A nanobody against a bacterial transposase DDE domain-containing protein

Let's begin with the surface our nanobody covers. The target, a bacterial transposase DDE domain-containing protein, offers a helical face on which leucines, a valine and a methionine lie among lysines and arginines. Every structure and binding effect here is computed, not measured, and may be mistaken.

Here is the target: MYLEKISFHRKKVQILTGKRDQLERMAMGRSPMVAASFMPRRLRPSGPVVYYLSASIKGESRHRYIRRGEVEHWRKRAYTWRRFMKAMALWVKVNKEIEKGLREIGRLRCEALPGGRQVRKG

And here is the starting nanobody: QVQLQESGGGLVQAGGSLRLSCAASGGTFSLFTMAWFRQAPGKAREFAAGITWLDDITDYEDSVKGRFTISRDNAKNTMYLQMNSLKPEDTAVYYCAANKGFLWDEDGNNLDPDYWGKGTQVTVSS

Here is the predicted structure of the unmutated complex.
């Protein structure tokens, strides 16, 4: 029973470590990014759609109009940033699961304290 | 060998809703990123929605965001796509897909699935 429980956690940790390695490769990707959200807006209900980059700088929202000829350029870079941030969010969760697994393996490896005379601290 | 089986497709009027299901077998479902792709008549198959194996991380194609909701139940080895406010443009064959990796590859392209279902037809009439 102990060996089956330990083996389960060891296998889980090994799988999670592989997934963490893949997330780190994603995060080290070479595609350019812009730290902003790509935002379509309709200024009037029946008006044309315009596009902005929206970023938070020092706690304040900043908006930058995107020229029509540059829409795909900035959309791709903003989406790459969004994907990078989602990869990092998952990486944090994976690390927490790995830690839990390692600590459970450690707990299951522990033997009970030996019987015998208790030592009194002064 | 992982096998994926879609269900829940059908005919629905514009503005209606459908819920697709994808049952997985032959592998460890909880270790897969799962996705829905769709192929409209005469078009390439394209990503619609995806969900990672830790189920709080999702992604959606812009045209379905806000209308479609992807979810998963690891206890039932099943992924779902709740499709609301359906439009004729949503008419397509919908495919369940799975990958051991993440929602995107290193170049930022959407999921490159290792496994595909057979597809289920969704038809939205005006």
């Amino acid at each position: 029973m102990y060996l089956e429980k330990i083996s389960f956690h060891r296998k889980k940790v090994q799988i999670l470590t592989g997934k963490r390695d893949q997330l780190e490769r994603m995060a080290m990707g070479r595609s350019p990014m812009v730290a902003a959200s790509f935002m379509p807006r309709r200024l009037r209900p029946s008006g044309p759609v315009v596009y902005y980059l929206s970023a938070s700088i020092k706690g304040e929202s900043r908006h930058r109009y995107i020229r029509r000829g540059e829409v795909e350029h900035w959309r791709k870079r903003a989406y790459t940033w969004r994907r990078f941030m989602k990869a990092m969010a998952l990486w944090v969760k994976v690390n927490k699961e790995i830690e839990k697994g390692l600590r459970e393996i450690g707990r299951l490896r522990c033997e009970a304290l030996p019987g015998g005379r208790q030592v009194r601290k002064g | 060998q992982v096998q994926l089986q879609e269900s829940g497709g059908g005919l629905v009027q514009a503005g209606g809703s459908l819920r697709l299901s994808c049952a997985a077998s032959g592998g460890t479902f909880s270790l897969f990123t799962m996705a829905w792709f769709r192929q409209a008549p005469g078009k390439a198959r394209e990503f619609a929605a995806g969900i990672t194996w830790l189920d709080d991380i999702t992604d959606y194609e812009d045209s379905v965001k806000g209308r479609f909701t992807i979810s998963r139940d690891n206890a039932k080895n099943t992924m779902y796509l709740q499709m609301n406010s359906l439009k004729p443009e949503d008419t397509a064959v919908y495919y369940c897909a799975a990958n051991k990796g993440f929602l995107w590859d290193e170049d930022g392209n959407n999921l490159d699935p290792d496994y595909w279902g057979k597809g289920t037809q969704v038809t939205v009439s005006s």

Numbering runs sequentially along each chain, without an antibody scheme. Each design changes the best nanobody so far, which we call the reference.

1. We start with I57→L in CDR2, and this variant is predicted to bind about as well as the reference. Either side chain rests against target K86 and L90, so the site seems to accept both hydrophobic shapes. We keep isoleucine.

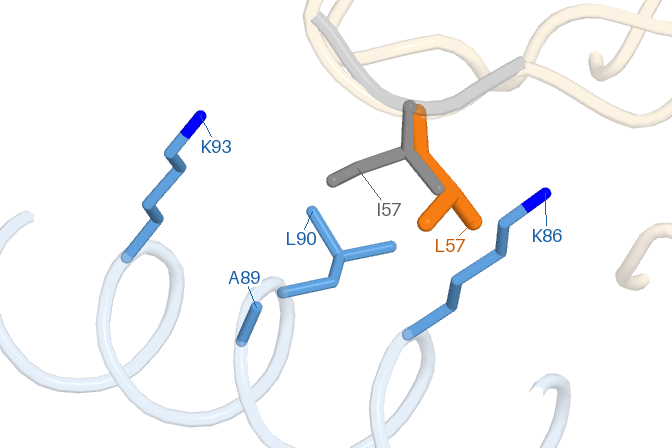
I57→L beside target K86, A89, L90 and K93, with the old side chain gray, the new one orange and target residues blue. Here and below, any dashes link polar atoms that lie close in one sampled model; the discussion ignores those that don't recur across predictions.

2. Once W104→D is made in CDR3, the nanobody is expected to grip far more loosely. The tryptophan lies against target M26, R83 and K86, whereas the variant cannot be placed reliably. Aspartate might look suited to those basic neighbors, but a broad ring covering their carbon chains apparently matters more.

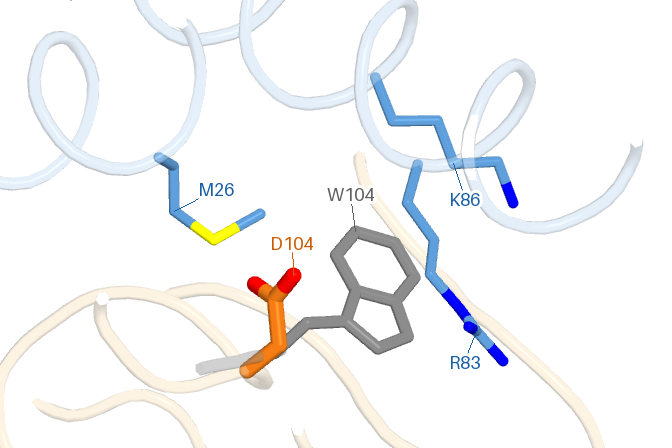
W104→D laid onto the reference pose, with target M26, R83 and K86.

3. Our calculations indicate that D56→F in CDR2 is roughly neutral toward complex formation. A salt bridge to target K93 disappears, and phenylalanine finds no lasting partner. That bridge looks dispensable, perhaps because water competes for exposed charges. The reference stands.

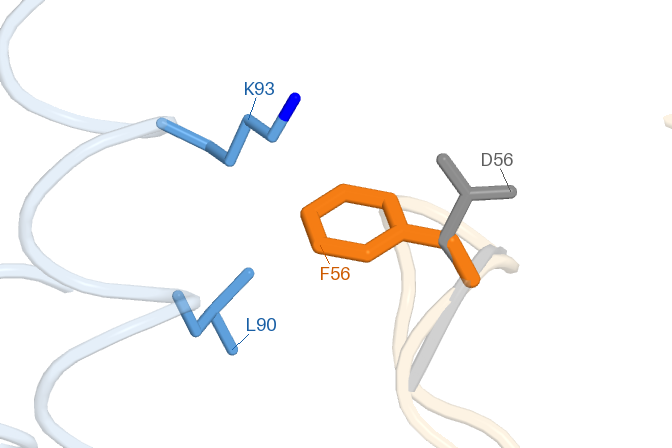
D56→F with target L90 and K93.

4. F102→Y in CDR3 probably makes little difference to predicted binding. Both rings nestle among target L23, M26, A87 and L90, and tyrosine adds a hydrogen bond to the A87 backbone. Meanwhile, binder W53 trades target L16 for L90, and binder W104 loses target M26. Gains and losses may cancel, and we keep phenylalanine.

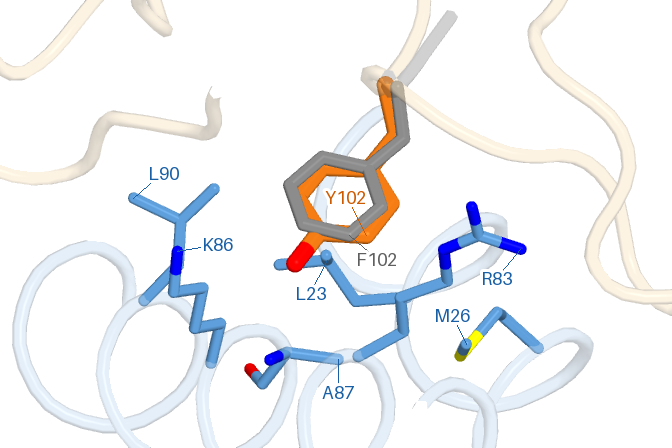
F102→Y among target L23, M26, A87 and L90.

5. Next to the reference, the variant with D56→L and D107→L is predicted to bind far worse. Before, D56 pairs with target K93 and D107, in CDR3, grazes target S31; afterward, no dependable complex emerges. Such modest contacts hardly explain the drop, and we cannot separate the two changes.

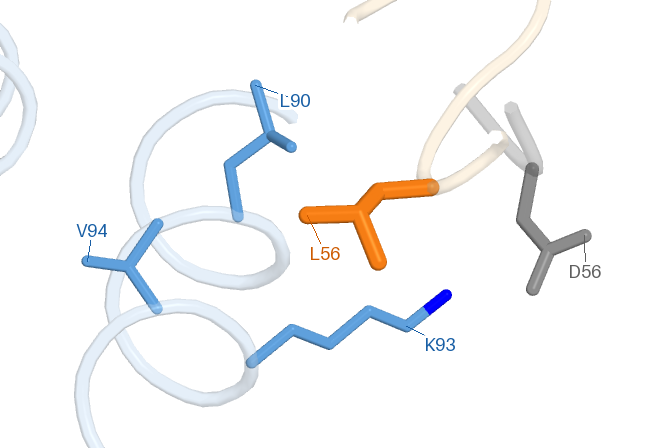
D56→L with target L90, K93 and V94.

6. With T52→L and D56→G in CDR2, we expect a far looser grip. In the reference, T52 sits against target L90 and D56 bridges to target K93, but the variant's placement is uncertain. A bulkier residue at 52 may crowd the interface, though this pair does not isolate it.

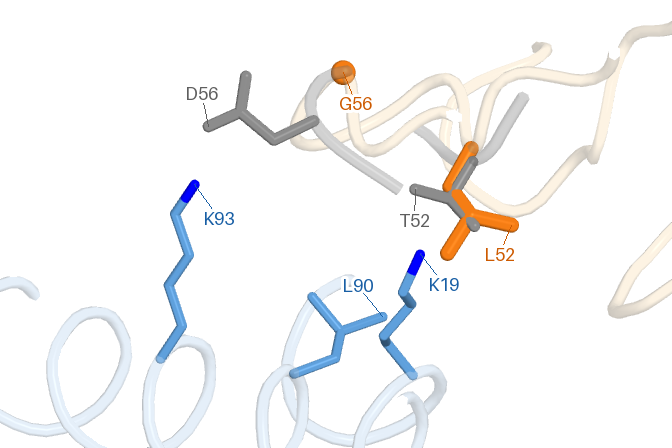
T52→L and D56→G with target K19, L90 and K93.

7. G101→F with D107→K, both in CDR3, comes out about neutral in our calculations. Phenylalanine leans on target Q22, which glycine only brushes, while lysine skims target S31 just as aspartate does. Added contact need not bring an advantage, and neither change is kept.

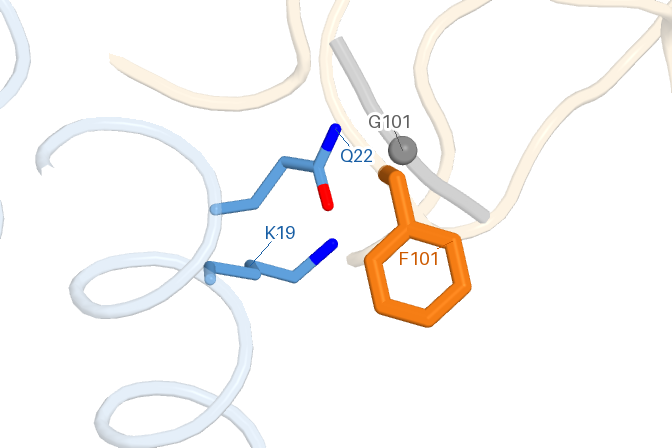
G101→F with target K19 and Q22.

8. D105→Q in CDR3 is predicted to impair binding severely. The aspartate makes only glancing contact with target M26, yet the variant has no trustworthy pose. Contacts don't explain this; perhaps D105 helps shape the loop that presents binder F102 and W104.

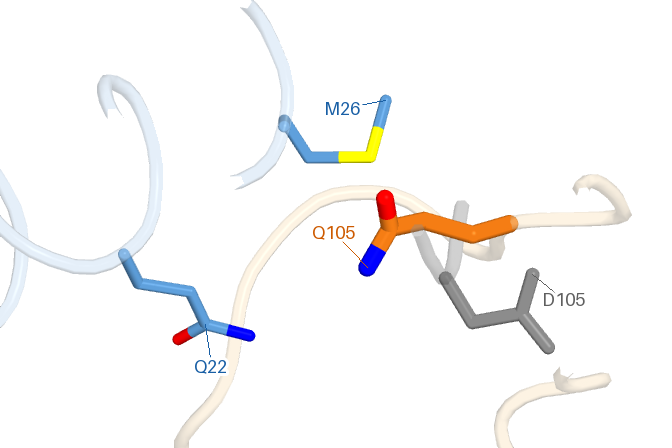
D105→Q laid onto the reference pose, with target Q22 and M26.

9. Now take D55→G with D56→G in CDR2: this variant is predicted to bind better than the reference. Position 55 goes from no stable contact to a light touch on target K93, and position 56 loses its salt bridge to that lysine. Glycines allow backbone angles that other residues resist, so the turn may settle more comfortably. We credit the pair and carry both into the new reference.

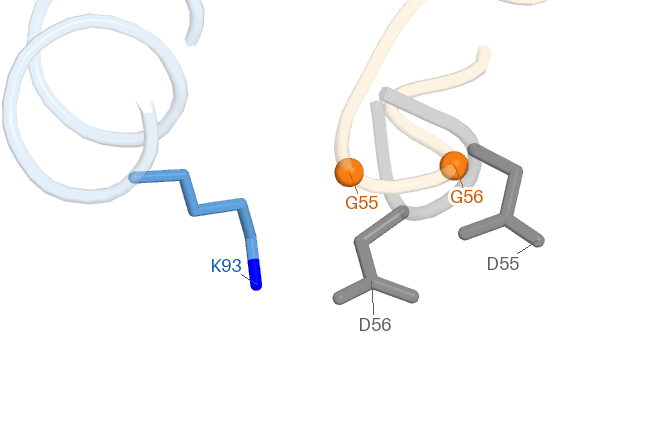
D55→G and D56→G near target K93, with the old binder laid onto the new pose.

10. Once G108→S is made in CDR3, the modelled grip is far looser. In the current reference, glycine just reaches target R83, and with serine no convincing arrangement appears. The loop may need glycine's flexibility here, or lack room for a side chain.

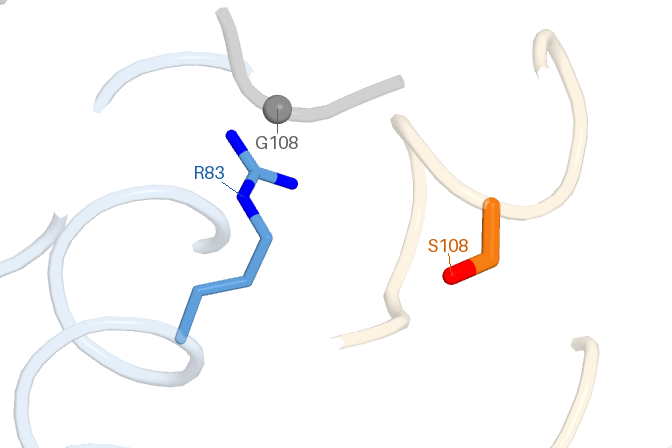
G108→S laid onto the reference pose, with target R83.

11. Our calculations indicate that I57→R with D59→R in CDR2 strongly disfavors complex formation. I57 lies along target K86, L90 and K93, and D59 forms salt bridges with target R82 and K86. The variant cannot be positioned with confidence. Repulsion from this basic patch is a plausible cause, although we can't apportion it between the arginines.

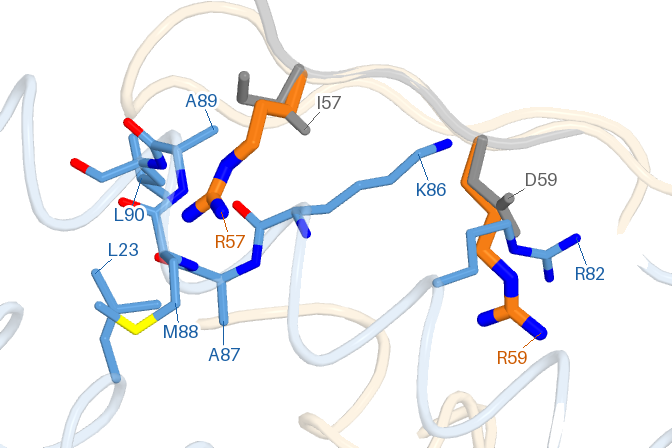
I57→R and D59→R laid onto the reference pose, with target residues including R82, K86 and L90.

12. N110→H in CDR3 probably improves binding, according to the prediction. Neither asparagine nor histidine holds a consistent contact with the target, so the interface offers no explanation, and an effect on loop shape is only a guess. H110 joins G55 and G56 in the reference.

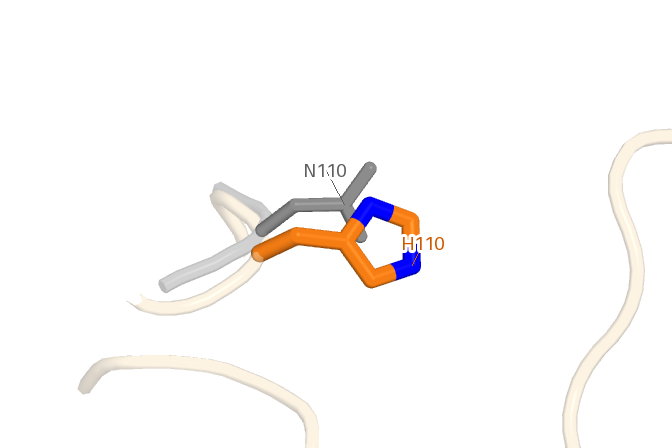
N110→H, with no target residue close enough to draw.

13. Next to that reference, the L54→P variant is predicted to bind worse. Proline keeps this CDR2 leucine's target neighbors, L90, K93, V94 and E97, but other contacts shift. Binder W53 loses target K19 and V94, and binder E106 loses its salt bridge to target R25. Binder L31 and W53 now reach target K12, and binder T33 hydrogen-bonds to target K19. Proline's rigid backbone may reseat the nanobody less favorably, and leucine stays.

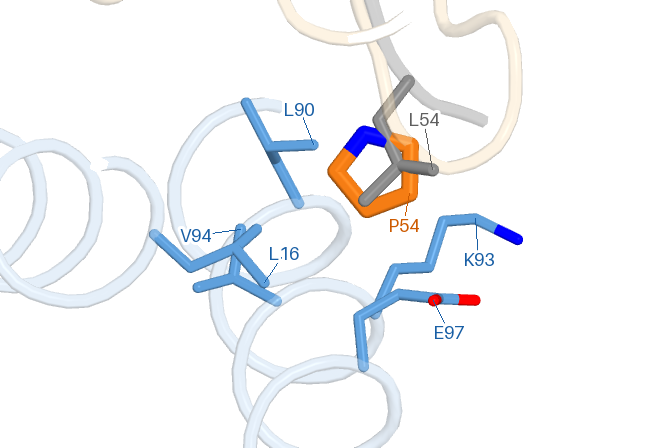
L54→P with target L16, L90, K93, V94 and E97.

14. Once D114→G is made in CDR3, the nanobody is expected to grip about as tightly as the reference. Neither residue steadily engages the target, which fits that result. We retain aspartate.

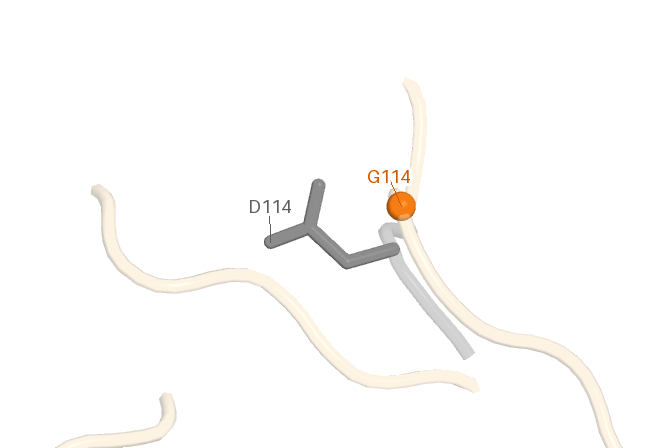
D114→G, with no target residue close enough to draw.

15. T33→S in CDR1, together with D114→G, is calculated to disfavor complex formation strongly. Neither position has a persistent target contact, before or after. Elsewhere, binder W104 loses target K86 and binder E106 loses target R25, while binder L31, D59 and D62 gain contacts with target K19, R83 and Y79, respectively. Since D114→G alone is about neutral, suspicion falls on T33→S or the combination. Threonine's methyl group may help support the binding loops.

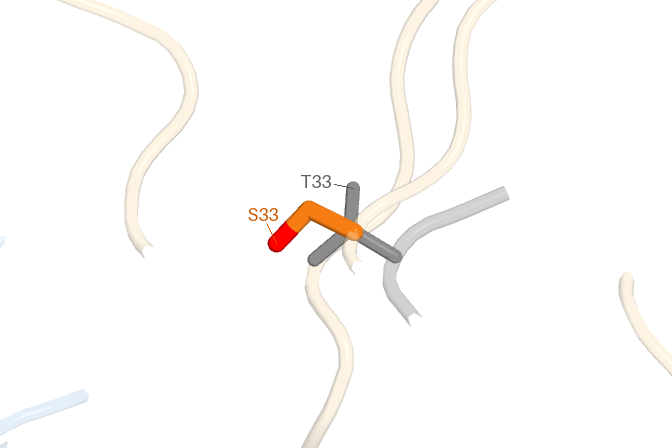
T33→S, with no target residue close enough to draw.

16. W53→S in CDR2 with D105→L in CDR3 is predicted to impair binding greatly. W53 covers target L16, K19 and V94, and D105 brushes target M26; the variant finds no reliable placement. Losing the large ring could be costly, but the earlier replacement of D105 also fares badly, so either change could be responsible.

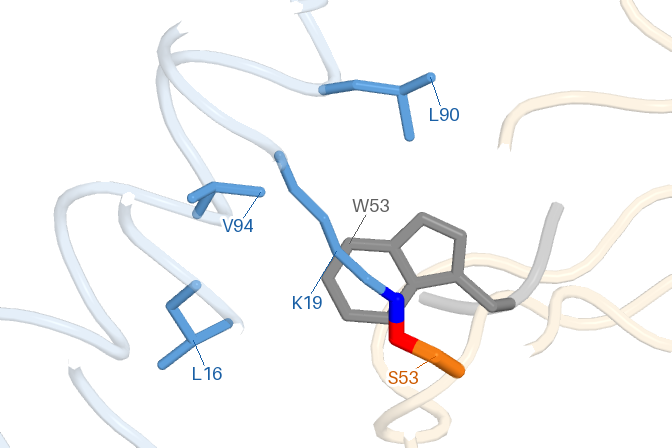
W53→S with target L16, K19, L90 and V94.

Our best design, then, carries D55→G, D56→G and N110→H. It is predicted to bind far better than the starting nanobody, with moderate confidence in the modelled interface.

Here is its sequence: QVQLQESGGGLVQAGGSLRLSCAASGGTFSLFTMAWFRQAPGKAREFAAGITWLGGITDYEDSVKGRFTISRDNAKNTMYLQMNSLKPEDTAVYYCAANKGFLWDEDGNHLDPDYWGKGTQVTVSS

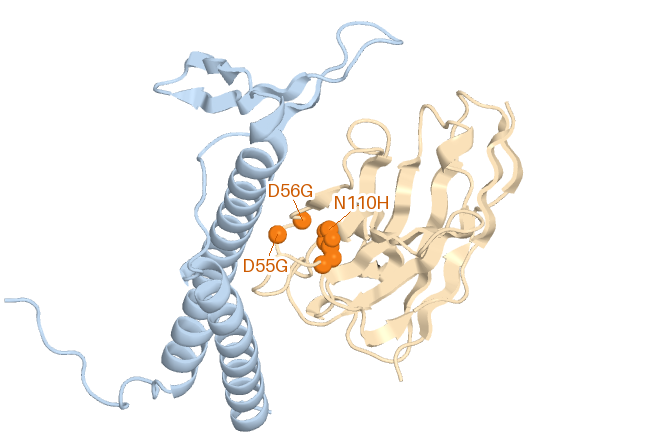
The whole final complex, with the target pale blue, the binder pale orange and side chains that differ from the start as orange spheres.

So what does this target want? The predictions favor a hydrophobic center. In CDR3, an aromatic ring at 102, either phenylalanine or tyrosine, meets target L23, M26, A87 and L90, while W104 spans target M26, R83 and K86. In CDR2, T52, W53, L54 and an aliphatic residue at 57 cover the patch around target L90 and V94. Acidic side chains complement the rim, with binder D59 facing target R82 and K86, and binder E106 facing target R25.

Around that center, the predictions favor a binder with paired glycines at 55 and 56, histidine at 110, and T33, D105 and G108 left alone, however little they touch the target. They argue against aspartate in place of W104, proline at 54, and a pair of arginines aimed at the target's basic rim.